# Mutating an antibody Fv against a nuclear transport factor 2 family protein

The starting design is an antibody Fv that, as modelled, lies across a helix and nearby loops and strands of a nuclear transport factor 2 family protein from Pinirhizobacter soli. All structures and effects on binding here are a prediction model's estimates, not measurements.

Target: MKYLAVAAALLTLSVAHQGQAAESCVTATEHSEVAIQQLEESWSRAYWTGDTAFLQCLYAPKLLSADSRGKLTSKEDDIASSLKNRGKQWTSNQHAYQRTIKIFGNTAVATSFKGDDAHGFRVTDIYEYDGKQWHAIFSQDTKY

Starting design: VH: QVQLVESGPGRVKPSQTLSLTCTVSGDSVSDIEYEWNWIRQPAGKELEWIGRIDSDGSTLYNPSLKSRVTISVDRSKNEFSLTLNSVTAADTAVYFCGRQYNADYFDYWGQGTLVTVSS VL: AIQMTQSPSTLSASVGDRVTITCRASQDIAYFLAWYQQKPGKAPKLLIYDISTLQSGVPTRFSGSGSGTEFTLTISSLQPDDFASYYCQQSLLYDTFGRGTKVEIK

Folding the sequences together gives this model.
Amino acid sequence: MKYLAVAAALLTLSVAHQGQAAESCVTATEHSEVAIQQLEESWSRAYWTGDTAFLQCLYAPKLLSADSRGKLTSKEDDIASSLKNRGKQWTSNQHAYQRTIKIFGNTAVATSFKGDDAHGFRVTDIYEYDGKQWHAIFSQDTKY
Amino acid sequence: QVQLVESGPGRVKPSQTLSLTCTVSGDSVSDIEYEWNWIRQPAGKELEWIGRIDSDGSTLYNPSLKSRVTISVDRSKNEFSLTLNSVTAADTAVYFCGRQYNADYFDYWGQGTLVTVSS
Amino acid sequence: AIQMTQSPSTLSASVGDRVTITCRASQDIAYFLAWYQQKPGKAPKLLIYDISTLQSGVPTRFSGSGSGTEFTLTISSLQPDDFASYYCQQSLLYDTFGRGTKVEIK
């Protein structure tokens, strides 16, 4: 019981120091497609509920994202955007569908669709394995 | 050309329910990039955000109004609606509907409709 | 709730003047700041979003700047069409508008 309280306190302090938070946090350690599938769900939950501690851990410093209007955003931008979702309950309504995952050495590519037949986009996410765990390095929304 | 048009009664009696509808053209209320909002402005006073509904039906309301507000969507008519219960004279305002990009900024607004609460 | 304090409440200016309007947030709102123009009897019109990005069709005499908690709308050379009320808006937590700045002819 005492260990859980200490771990929570350390994670809180690590968020203020990005480099330390990245070393003390866990994303997905298995080098497998199942781990990436689970990480895609954790990413969606964290983003749509404003779990910035997890996003700080997940996002590599070099993260580059492109939204459906072509705007490029950084790790810091995407974390700030997630704050709009603080206080929301996580629901399955933010799930993507038809997910495909491929691993190429220490790089993983995950693709899926969001939206419906009339209004949507393809999401492409790229992860890099650093020898210990996976971090997100790229995300792009492409309208179809 | 995205257009939003408010409709509903211009007068509501105190303690009754205010109901407004916004008809959307040039875009779909199911568009996942946008949220559909109600904003009001009493005469000579500040803009007050009431709330929004997104493409999956999730809502977010101004905490000061939350107990009285319901926003809903009719996908078959491409409309969204506001219900405000138990109105008083303080609810007299011009009511706007607005399209919001990714919970950020309002890029299209309706022309507004005046609702007067009086007996 | 995040409060938006806008100043001045009214300013008088002449065509050709440089006009500056400020908006302060009660907490850090990152880049989630927009500016709107409203003429009497009309809906607000988006001018600038994400602090400094000009909306399509808005004249380049409008510009935005700032960061964190302090933001500025500037009109570099006021035109007759610019006499209106101006509002800032934060979208980080709920949506909150400033009380407005009325720009009047001198």

Numbering is sequential along each chain. Binder residues carry VH or VL, and unprefixed residues belong to the target.

VH Y34, Y101, Y105 and D107 gather around the target's R69, while VH E33 and VL D50 form salt bridges with K143 and K71. VL Y31, F32 and L92 cover the helix from D77 to K84, and VH I32 rests against G115 and F121.

## Design 1: VL Y31L + VL S91G

Problem. VL Y31, in CDR-L1, leans on D77, and VL S91, in CDR-L3, grazes K84. Do leucine and glycine here leave predicted binding intact?

Solution. No, they impair it. The leucine finds no stable contact, the glycine still grazes K84, and VH N102 gains a backbone hydrogen bond to K84. Losing the ring against the helix may be the cost, though either mutation could be responsible.

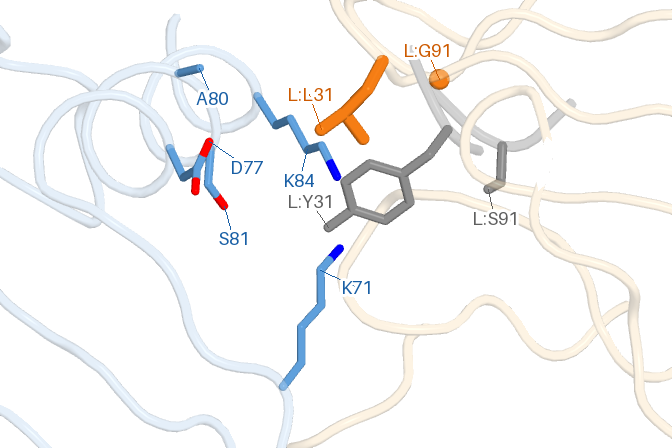
VL Y31L + VL S91G near D77 and K84, with old side chains gray, new ones orange and target residues blue. Each close-up shows one of several predicted models, with close polar atoms joined by dashes; the text counts only contacts that most of the models share.

## Design 2: VL Y31E

Problem. Say glutamate alone replaces VL Y31, the tyrosine against D77. Gain, loss, or no real change in predicted binding?

Solution. Loss. The pose moves, and the glutamate only brushes K2 and Y3. An acid is probably a poor substitute for a ring beside the acidic D77.

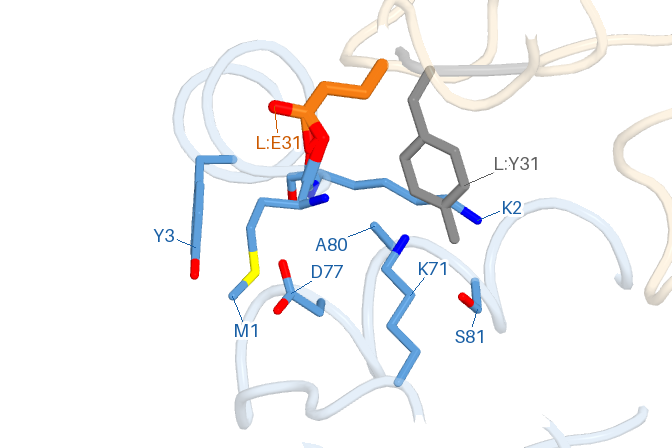
VL Y31E with target K2, Y3 and D77.

## Design 3: VH A103W

Problem. VH A103, in CDR-H3, hydrogen-bonds to K84 through its backbone. Is a tryptophan variant predicted to improve on the best design so far?

Solution. No, it is a large step backward. The model can no longer place the antibody with confidence. With the backbone so close to the helix, there is probably no room for so bulky a ring.

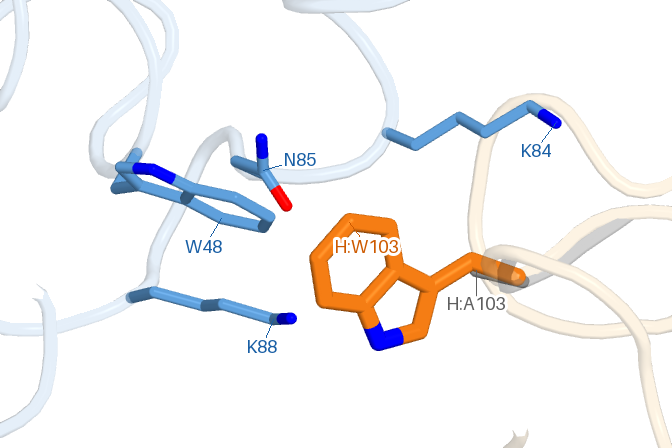
VH A103W laid onto the earlier design's pose, near W48, K84, N85 and K88.

## Design 4: VH R52Y + VH D107Y

Problem. VH R52, in CDR-H2, sits near the like-charged K88, and VH D107, in CDR-H3, forms a salt bridge with R69. Do two tyrosines leave predicted binding intact?

Solution. No, it weakens. VH Y52 lies against K88 and hydrogen-bonds to it, but VH Y107 has no lasting contact. The pose shifts, VH Y34 loses its hydrogen bond to R69, and VH R99 moves away from that arginine. Disruption around R69 may outweigh the relief of charge repulsion, although neither mutation is tested alone.

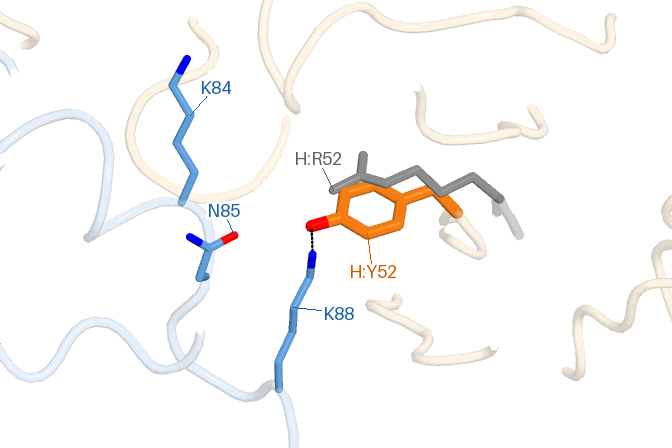
VH R52Y near K84, N85 and K88.

## Design 5: VH D56F

Problem. VH D56, in CDR-H2, hardly reaches the loop residues N93 and Q94. With phenylalanine there, is the prediction a gain, a loss, or no real change?

Solution. Gain. The ring settles against both residues, probably burying surface that the short, charged aspartate leaves exposed. VH D56F is carried forward.

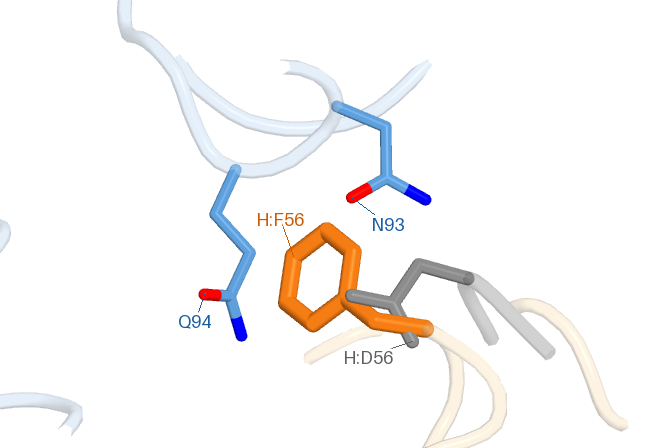
VH D56F beside N93 and Q94.

## Design 6: VH E33D

Problem. VH E33, in CDR-H1, hydrogen-bonds to S68, pairs with K143 and rests against it and F121. Is the shorter aspartate a predicted improvement over the best design so far?

Solution. No, it is on par. Aspartate keeps those contacts and adds a salt bridge to K2, while VH D31 loses touch with H119. Either acid seems to serve, and glutamate stays.

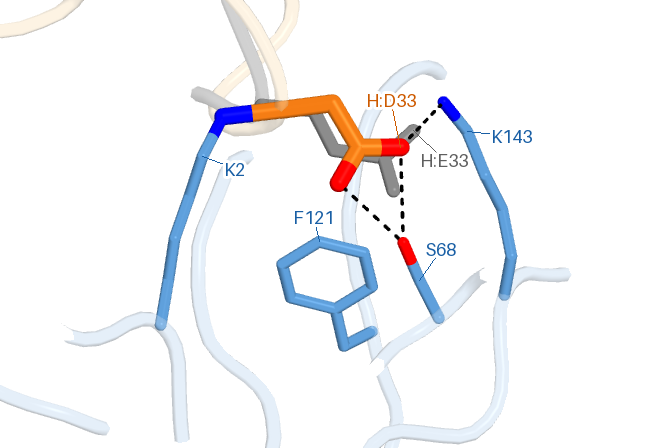
VH E33D among K2, S68, F121 and K143.

## Design 7: VL L93G

Problem. VL L93, in CDR-L3, makes no consistent contact with the target. Does glycine leave predicted binding intact?

Solution. No, it impairs it. The glycine merely skims R86, and the contacts do not explain the loss. Leucine may help hold a loop shape that flexible glycine cannot.

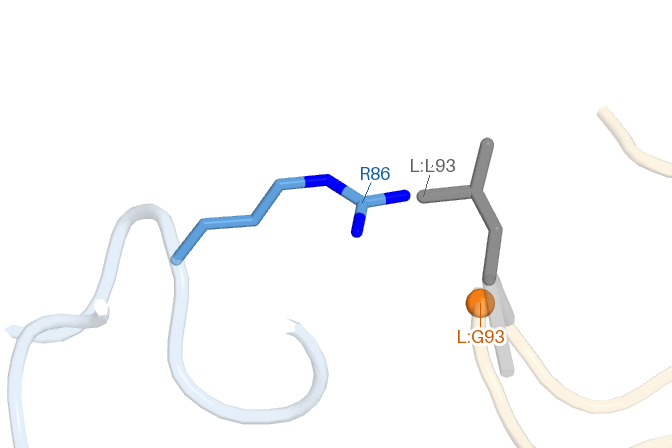
VL L93G near R86.

## Design 8: VL A30R

Problem. Say arginine replaces VL A30, a CDR-L1 residue just within reach of A80. Gain, loss, or no real change in predicted binding?

Solution. Gain. Arginine stretches along E76, D77 and A80 and forms a salt bridge with D77. VL Y31 gains contact with T73 and VL S91 a backbone hydrogen bond to K84, though VH D104 loses a salt bridge to K84. A long, positive side chain likely suits this acidic end of the helix. VL A30R joins VH D56F.

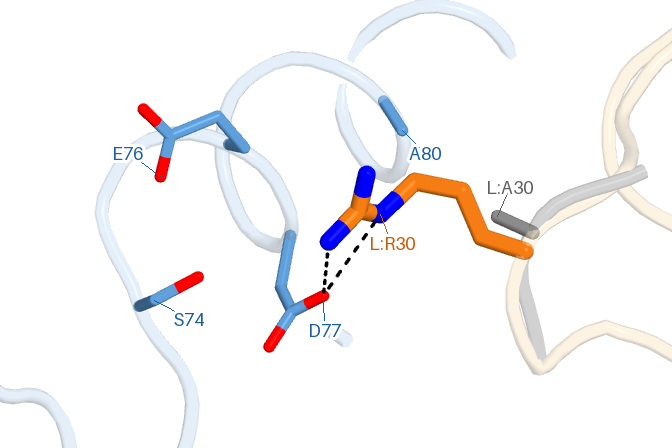
VL A30R beside E76, D77 and A80.

## Design 9: VH S30N

Problem. VH S30, in CDR-H1, lightly brushes D116 and H119. Is asparagine predicted to improve on the best design so far?

Solution. No, the two are level. Asparagine only grazes D116, so this peripheral position probably contributes little with either residue. Serine stays.

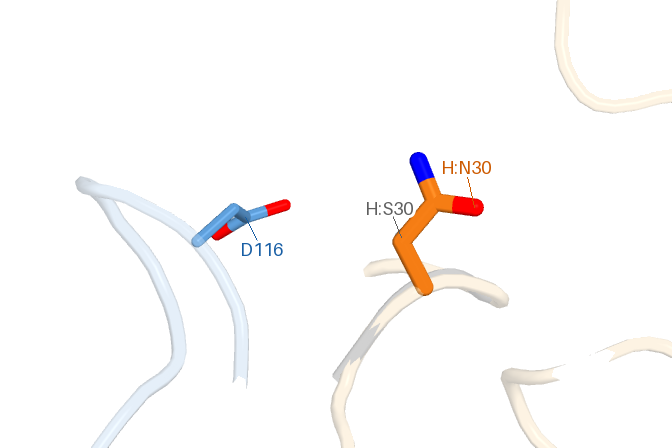
VH S30N near D116.

## Design 10: VH D104R

Problem. VH D104, in CDR-H3, now makes only faint contact with K84. Does reversing its charge with arginine leave predicted binding intact?

Solution. Yes, essentially untouched. Arginine pairs with D67, and VH D31 with K143. However, VH R52 and VL F32 lose contacts with K84, and VL D50 loses its salt bridge to K71. Gains and losses appear to cancel, and the mutation is not kept.

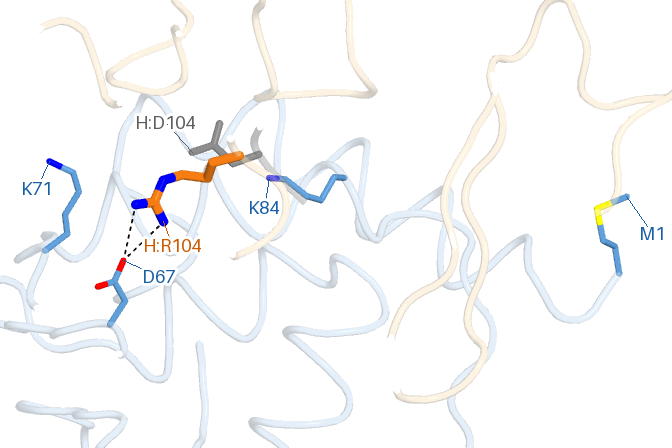
VH D104R with D67, K71 and K84.

## Design 11: VH S28D

Problem. VH S28, in CDR-H1, is at the edge of contact with H119. Does aspartate bring a predicted gain, a loss, or no real change?

Solution. No real change. Aspartate sits more fully against H119, but this contact at the rim seems worth little. Serine stays.

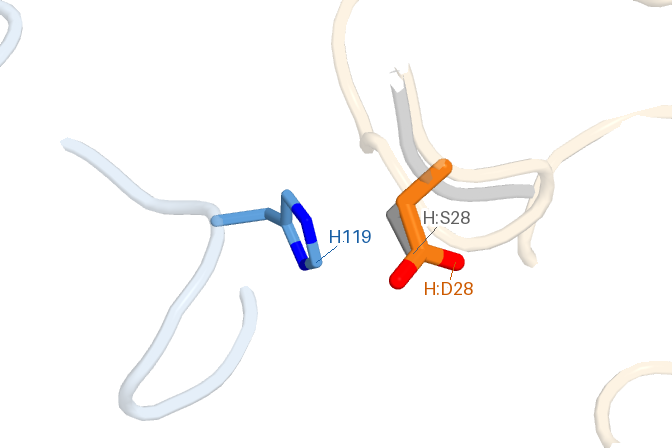
VH S28D beside H119.

## Design 12: VH Y101F + VH N102G

Problem. In CDR-H3, VH Y101 lies against R69 and hydrogen-bonds to S68, while VH N102 grazes K84. Are phenylalanine and glycine a predicted improvement over the best design so far?

Solution. Yes, an improvement. Phenylalanine stays on R69 without the S68 bond, and glycine still grazes K84. Salt bridges form from VH E35 to K88 and from VL D50 to R69, and VH F56 reaches W48. VH Y34 loses its bond to R69, VL D50 fits less closely against K71, and VH R99 leaves the like-charged R69.

The trimmed loop may let the interface settle with better charge pairing. Neither mutation can be credited alone, and both are carried forward.

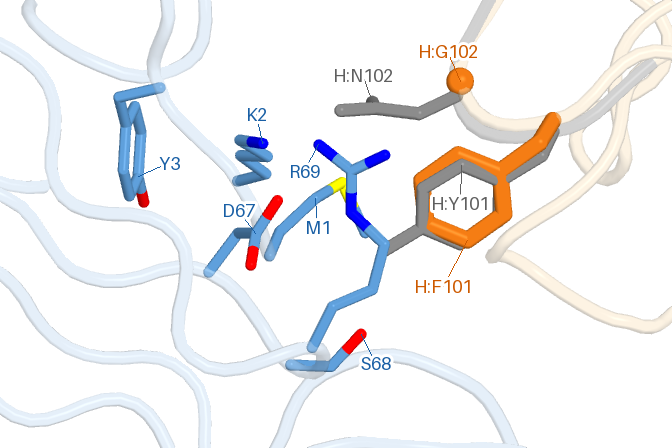
VH Y101F + VH N102G near D67, S68 and R69.

## Design 13: VH A103G + VL Y31F

Problem. VH A103 now both touches K84 and hydrogen-bonds to it through the backbone, and VL Y31 rests on K71 and D77. Do glycine and phenylalanine leave predicted binding intact?

Solution. No, they impair it. Glycine keeps the hydrogen bond but loses the packing, while phenylalanine keeps both contacts and adds T73. VL L93 reaches L83, and the salt bridge from VH E35 to K88 disappears. A second consecutive glycine may loosen CDR-H3, but the missing tyrosine hydroxyl could also matter.

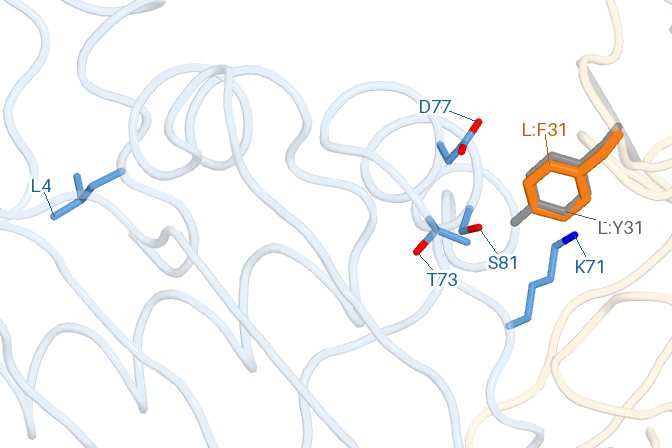
VL Y31F near K71, T73 and D77.

## Design 14: VH S28Y + VH F101Q

Problem. Say tyrosine replaces VH S28, which skims H119, and glutamine replaces VH F101, which lies on R69. Gain, loss, or no real change in predicted binding?

Solution. No real change. Tyrosine meets H119, glutamine still lies along R69, and VH S30 gains a hydrogen bond to D116. VH position 101 may not need a ring, unless the two mutations offset each other. Neither is kept.

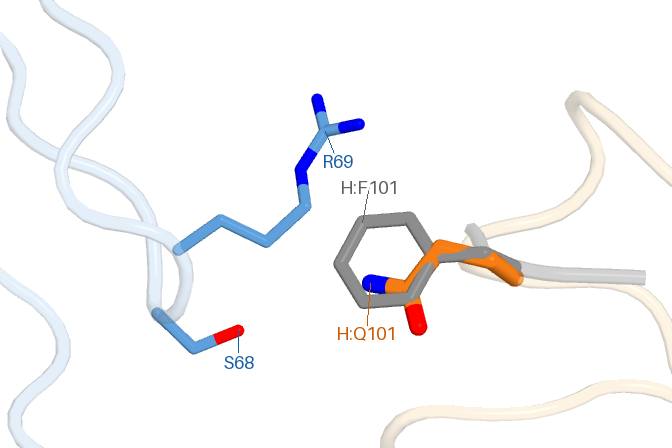
VH F101Q beside S68 and R69.

## The best design and what the target wants

The best is design 12, carrying VH D56F + VL A30R + VH Y101F + VH N102G. It is predicted to bind far better than the start, with a confidently modelled interface.

Final design: VH: QVQLVESGPGRVKPSQTLSLTCTVSGDSVSDIEYEWNWIRQPAGKELEWIGRIDSFGSTLYNPSLKSRVTISVDRSKNEFSLTLNSVTAADTAVYFCGRQFGADYFDYWGQGTLVTVSS VL: AIQMTQSPSTLSASVGDRVTITCRASQDIRYFLAWYQQKPGKAPKLLIYDISTLQSGVPTRFSGSGSGTEFTLTISSLQPDDFASYYCQQSLLYDTFGRGTKVEIK

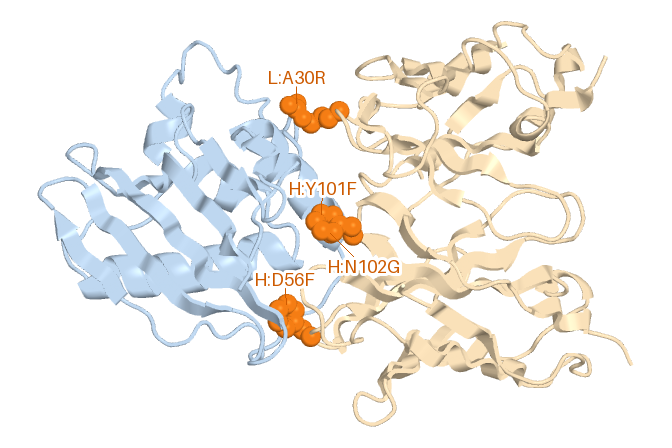
The final complex, with the target pale blue, the binder pale orange and side chains that differ from the start as orange spheres.

Along the target's helix, the predictions favor arginine at VL 30 for E76 and D77, tyrosine at VL 31, and a small residue at VH 103, where alanine fits against K84. VL F32 and VL L92 add nonpolar cover, and VL S91 hydrogen-bonds to K84. Beside W48, N93 and Q94, they favor an aromatic ring at VH 56.

The target's basic residues are met by acids: VH E33 (or aspartate) for K143, VH E35 and VH D54 for K88, and VL D50 for R69 and K71. R69 also takes a hydrogen bond from VH Y105 and contact from VH F101, favored together with glycine at VH 102. The substitutions at VH 28, 30 and 104 offer no clear predicted benefit.

The predictions argue against bulk at VH 103, an acid at VL 31 and glycine at VL 93. They also disfavor the pairs VL Y31L + VL S91G, VH R52Y + VH D107Y and VH A103G + VL Y31F, without showing which member of each is responsible.